The target was a (2Fe-2S)-binding protein from Halobacteria.

Target sequence: MSGRKRHQVATSEELDDASRVIADIRGREIAVFSYDGEYYAVANHCIHQAGPLCEGELQATREFSTGEDGWEWRQQEKKQVIVCPWHAWRFDITTGESVDDDRYAVPTYETEVEDGQVFVIA

Starting minibinder sequence: SLRVRLKVIKILVFPNNYIIELSVRLRNIDPDEFILQLFERLRSLGLRVKTISYYEKEPGHYIVTITILGDSENAEEKAKEIVKKIRKAIKEIN

This is the structural model for those sequences.
Amino acid sequence: MSGRKRHQVATSEELDDASRVIADIRGREIAVFSYDGEYYAVANHCIHQAGPLCEGELQATREFSTGEDGWEWRQQEKKQVIVCPWHAWRFDITTGESVDDDRYAVPTYETEVEDGQVFVIA
Amino acid sequence: SLRVRLKVIKILVFPNNYIIELSVRLRNIDPDEFILQLFERLRSLGLRVKTISYYEKEPGHYIVTITILGDSENAEEKAKEIVKKIRKAIKEIN
């Protein structure tokens, strides 16, 4: 949609200190996470039953995965996973994809930093 | 003297996956080594493992999540069989 705009949500200092903020942007609740020098914006409504996803626990996980058929170990990686507080569905904050079932995802948004201010592009 | 003590926390059933969350206490075994051994034993018991992930809740205490491929037909029976195999695999690691 050609109407996308920057929405200021916090200073970098505030967000780095709080680790996350939840903002209302065009009637949508969007959480912005601060992790490892980057900012990740994720919709605050779990696809399961619209629970407040980004009010849940953020877990730094190590994930070991196999190939598609489940027989061959492939690799390990680190993920930041947000856990919905209502029914514990889990989503990778960088992609919005469920780590439990990749048919499910929540929206993510681009972020920008300018002059110590963090913006969400929505 | 057990190297691994576990408690099943929760089981979630998705259309094509079973999610088993475990509380695991490890003694004298590296968590990455434990996960590799667990995968090998689960595979030998016929389970199709999609992922195993973990995070450290406290020193020596891990939350381990295992995603097993399988449809939801007869899900209660299948979930019980999956948990039984997970317990067997961990017993064999000990």

All structures and outcomes here are computed predictions, not laboratory measurements.

Trial 1 changed the binder's N to D at position 16, I to N at 19, S to V at 53 and L to H at 69, and scored far below the parent, the starting design. V53 added contact with target T61, but N19 only grazed target D100, against which isoleucine had rested. Binder V49 also lost its backbone hydrogen bond to target G70. These losses may have outweighed the gain.

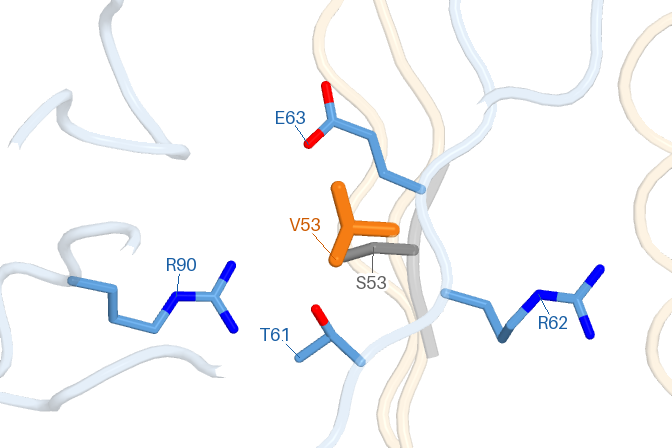
S to V at position 53 beside target T61, R62, E63 and R90, with the old side chain gray, the new one orange and target residues blue. Dashes in these pictures mark polar contacts in a single prediction; only those that persist from model to model count as bonds in the text.

Trial 2 combined F to G at position 14, N to F at 17, L to I at 47 and I to L at 52. The predicted effect was negative. Glycine, having no side chain, gave up F14's packing against target W89, D100, D101 and Y104, while F17 lost asparagine's hydrogen bond to the target D100 backbone. L52 reached target W73, apparently without compensating.

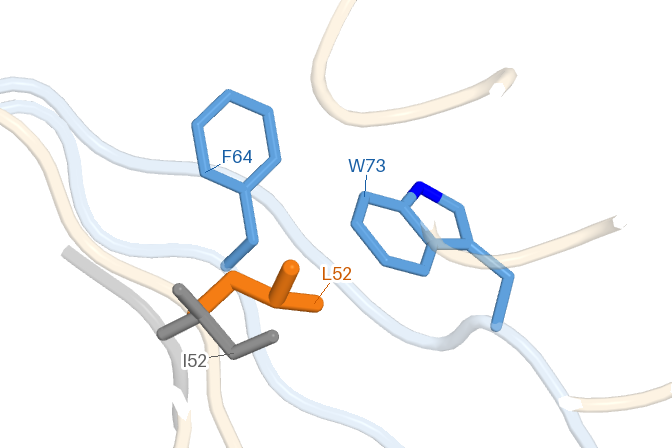
I to L at position 52, with target F64 and W73.

Trial 3, with V to L at position 4, F to I at 39 and R to K at 48, came out behind in the prediction. In the binder's first helix, F39 had spanned target T66 and W73, but the smaller isoleucine reached only W73. K48 kept neither of arginine's contacts with target D69 and W71, suggesting a looser hold on that loop.

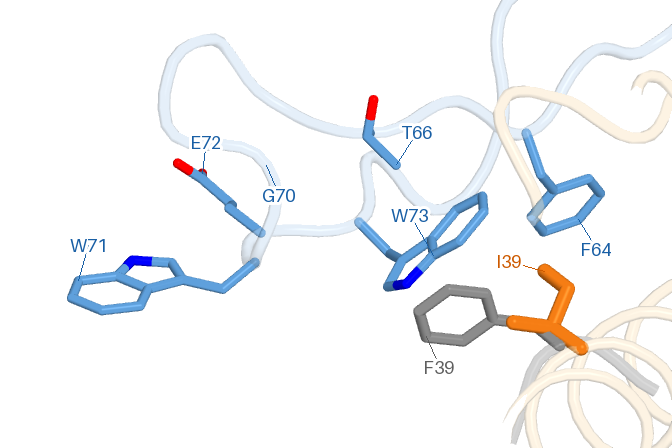
F to I at position 39, with target T66, W71 and W73.

Trial 4 introduced F to W at position 14, P to Q at 15 and T to E at 51, and was predicted to weaken binding. Binder positions 14 and 15 lost their contacts around target W89 and R103. T51 had lain against target E63 and S65, and glutamate placed a negative charge beside E63, probably causing repulsion.

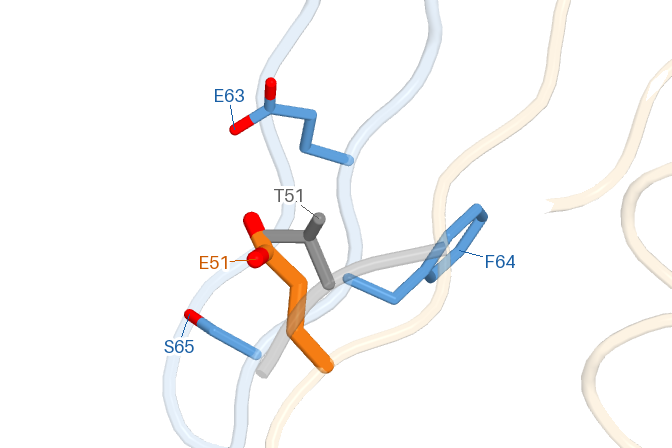
T to E at position 51, with target E63, F64 and S65.

Trial 5 changed D to E at position 30, I to V at 35, L to Q at 36 and L to W at 69. This was predicted to strengthen binding, and the variant became the parent. Where L36 had made no lasting contact, glutamine's amide hydrogen-bonded to target W73, which binder V35 and I52 now also touched. W69 only brushed target T66 to E68, and E30 had no stable partner. Closer engagement of target W73 may explain the gain, though no substitution was isolated.

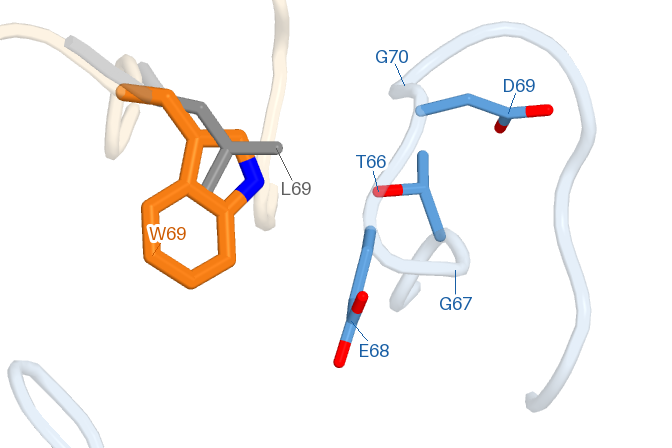
L to W at position 69, with target T66 through G70.

In trial 6, F to R at position 14, T to Y at 51 and T to Y at 65 had a strongly negative predicted effect. In the parent, F14 had met target W89, T51 target E63 and S65, and T65 target R90. The variant could not be placed reliably, so its contacts offered no explanation.

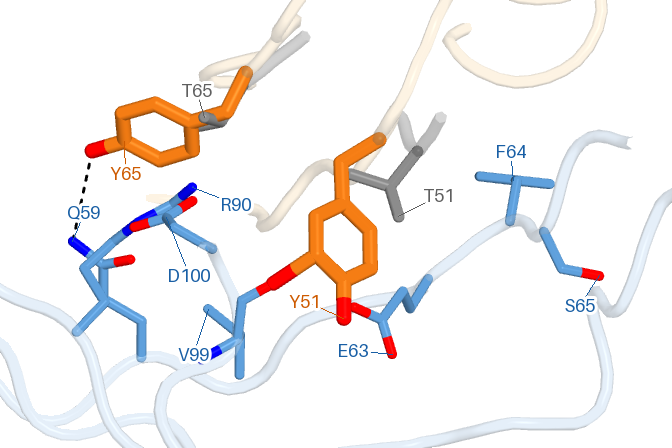
T to Y at positions 51 and 65, with target E63, S65 and R90.

Trial 7 changed V to I at position 35, Q to L at 36 and W to L at 69, and scored below the parent. These reversions left only E30 from trial 5. L36 touched target W73 but could not hydrogen-bond through its side chain, and binder positions 35 and 52 lost contact with that ring. The earlier gain thus seemed to depend on at least one of the three reverted residues.

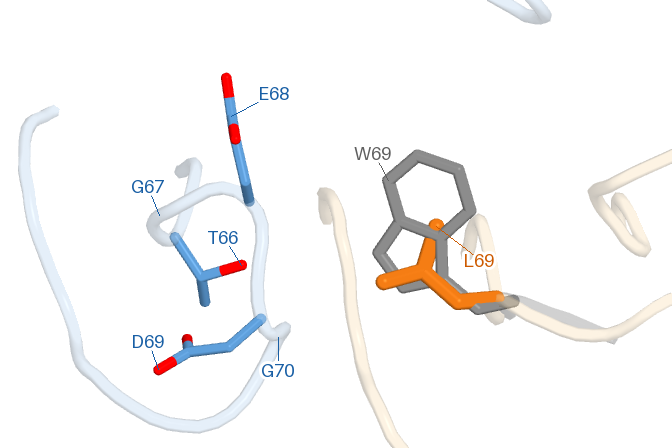
W to L at position 69, with target T66 through G70.

Trial 8 carried Q to I at position 36, F to M at 39 and T to V at 65, and was expected to be a much weaker binder. I36 replaced the hydrogen bond to target W73 with simple packing. M39 met target F64 and T66 but abandoned W71, E72 and W73, and the binder shifted. V65 still touched target R90, making the helix substitutions the likelier cause.

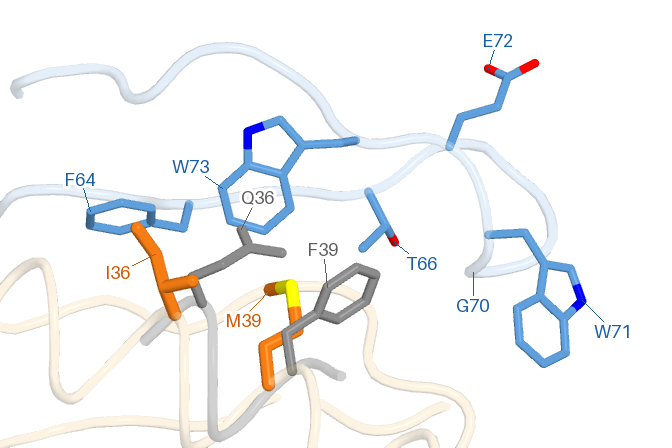
F to M at position 39 and Q to I at 36, with target F64, T66, W71 and W73.

Trial 9 brought N to E at position 17, K to R at 50, I to L at 52 and K to E at 91, and came out far behind in the prediction. The binder docked differently, with E17 forming a salt bridge to target R90. Binder positions 50 and 52 lost their backbone pairing with target T66 and F64, which the new bridge presumably could not replace.

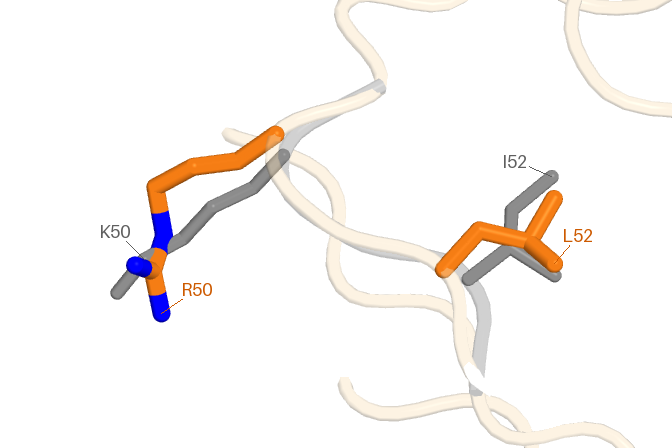
K to R at position 50 and I to L at 52, with the parent overlaid on the variant's pose and no target residues drawn.

Trial 10 changed F to L at position 14, I to Q at 52, Y to K at 55 and T to I at 65, and scored far below the parent. I52 had rested against target W73, and Y55 against target Q59 and T61. Polar, flexible replacements may have suited this strand poorly, but with no dependable placement of the variant, the cause remained uncertain.

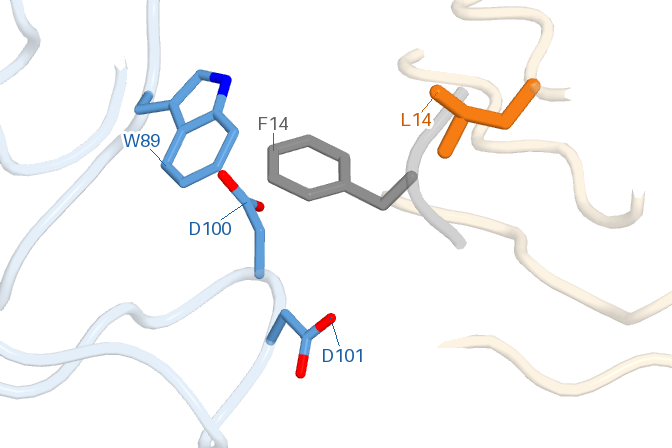
F to L at position 14, overlaid on the parent's pose, with target W89, D100 and D101.

Trial 11 combined S to K at position 44, T to I at 67 and I to P at 68. The predicted effect was positive, and all three substitutions passed into the new parent. In the binder's fourth strand, the larger isoleucine settled against target D100, which threonine had only skimmed. Binder P15 gained contact with target W89 and Y104, and the N16 backbone hydrogen-bonded to target D101. K44 and P68 made no lasting contact but could have contributed indirectly.

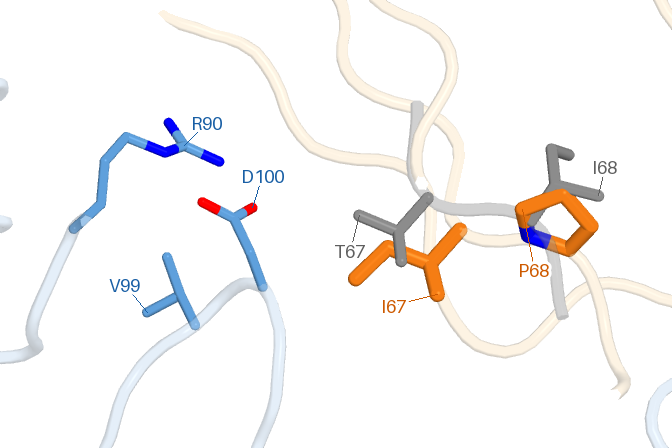
T to I at position 67 and I to P at 68, with target R90, V99 and D100.

Trial 12, with P to E at position 15, F to W at 39 and R to K at 43, was predicted to weaken binding greatly. E15 exchanged proline's packing against target W89 and Y104 for a hydrogen bond to Y104. K43 lacked arginine's salt bridge to target E72. W39 kept phenylalanine's partners, so the contacts pointed more toward the other two substitutions.

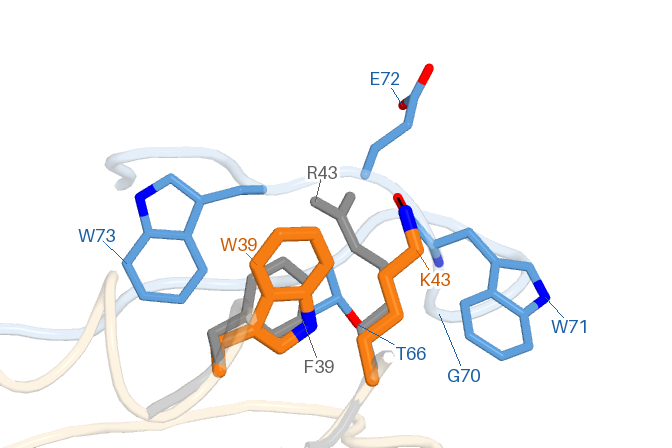
F to W at position 39 and R to K at 43, with target W71, E72 and W73.

Trial 13 introduced F to L at position 14, G to K at 46, L to I at 47 and K to R at 50. It scored about level with the parent, which was retained. R50 preserved the bonds to target T66, plausibly because they used the binder's backbone. L14 held target D100 but not W89 or D101, while binder N16 traded target D101 for Y104 and binder T65 regained target R90. Gains and losses may have balanced.

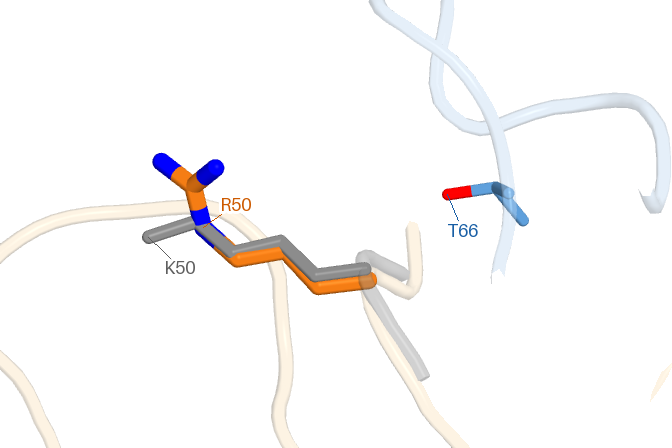
K to R at position 50, with target T66.

In trial 14, N to D at position 16, V to K at 35 and F to W at 39 came out far behind in the prediction. The binder adopted another pose, and all three positions lost their contacts. Aspartate may have been repelled by target D101, and charged lysine probably fitted poorly where valine had met target F64.

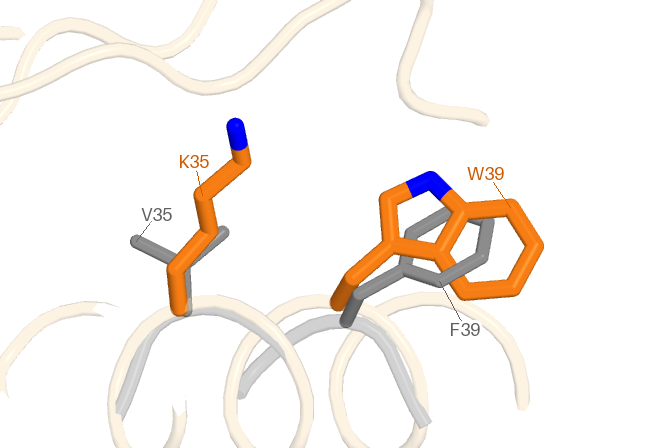
F to W at position 39 and V to K at 35, with the parent overlaid on the variant's pose and no target residues drawn.

Trial 15 changed I to M at position 19, D to T at 32, F to W at 39 and K to R at 50, and was expected to be a far weaker binder. Neutral T32 could not keep aspartate's salt bridge to target R62, M19 made only glancing contact with target D100, and W39 lost target T66. These separate losses probably added up.

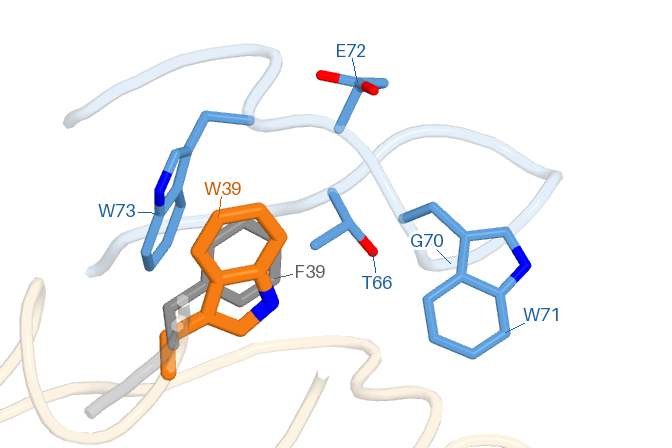
F to W at position 39, with target T66, W71, E72 and W73.

Trial 16 combined P to K at position 15, F to W at 39, S to R at 53 and W to L at 69, and scored below the parent. The long R53 formed a salt bridge with target D100 and a hydrogen bond to the target V99 backbone, but approached the positively charged target R90. That possible repulsion, with reduced packing at the other three positions, may have outweighed the new bonds.

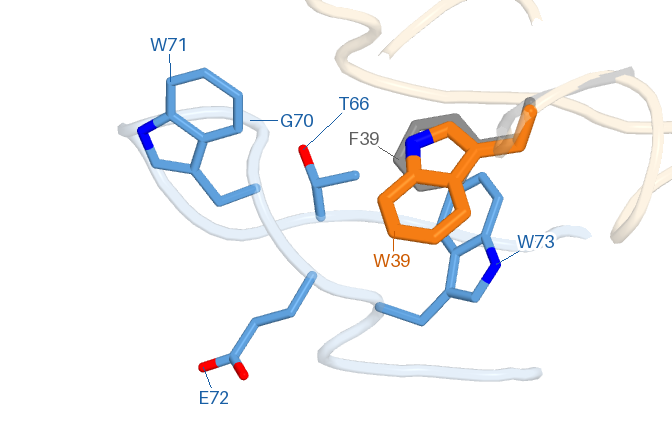
F to W at position 39, with target T66 and G70 through W73.

Trial 17 brought N to D at position 16, V to S at 35, F to M at 39 and I to L at 52, and the predicted effect was strongly negative. The binder sat differently, with none of the four positions in stable contact. Three had surrounded target F64 and W73, so altering them together may have dismantled that hydrophobic cluster.

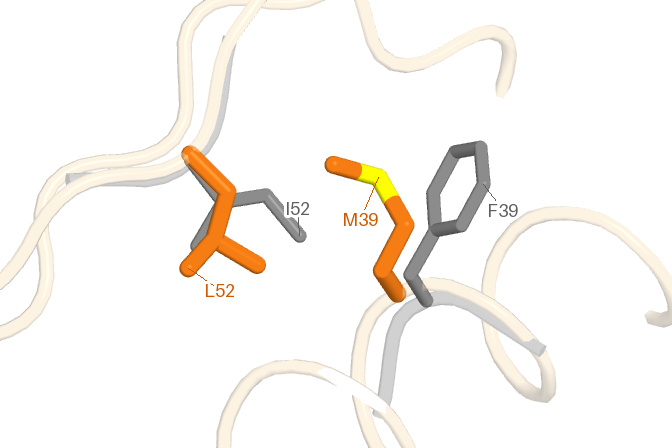
F to M at position 39 and I to L at 52, with the parent overlaid on the variant's pose and no target residues drawn.

The best design came from trial 11 and also carried the substitutions of trial 5. It came out far ahead of the starting design in the prediction, with a confidently modelled interface.

Final sequence: SLRVRLKVIKILVFPNNYIIELSVRLRNIEPDEFVQQLFERLRKLGLRVKTISYYEKEPGHYIVTIIPWGDSENAEEKAKEIVKKIRKAIKEIN

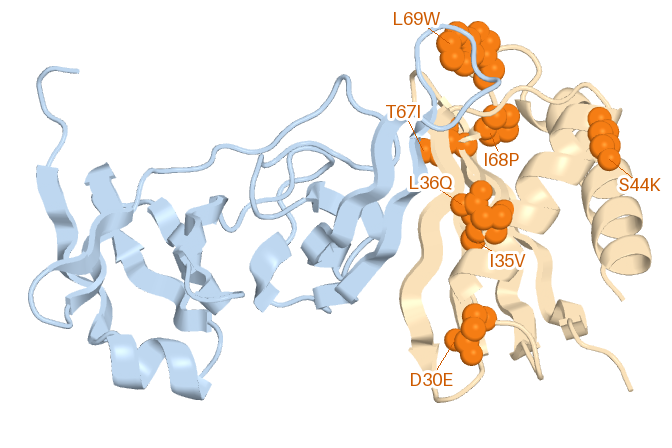
The final complex, with the target pale blue, the binder pale orange and side chains that differ from the start as orange spheres.

The predictions favored a binder strand, positions 50 to 54, whose backbone paired with target T66, F64 and R62, with threonine at 51 and isoleucine at 52. Alongside it, they favored a helix offering acidic D32 to target R62, nonpolar V35 to target F64, hydrogen-bonding Q36 and aromatic F39 to target W73, and basic R43 to target W71 and E72. Around target W89, D100 and D101, the preferred binder combined nonpolar F14, P15, I19 and I67 with neutral, polar N16 and N17. Leucine at 14 and arginine at 50 were tolerated in one combination.

Because substitutions always came in groups, the warnings were inferences. The predictions disfavored acidic residues at binder positions 16 and 51, which faced target acids, as well as polar residues at 35, loss of the salt bridges at 32 and 43, and every tested replacement of F39, whether smaller or larger.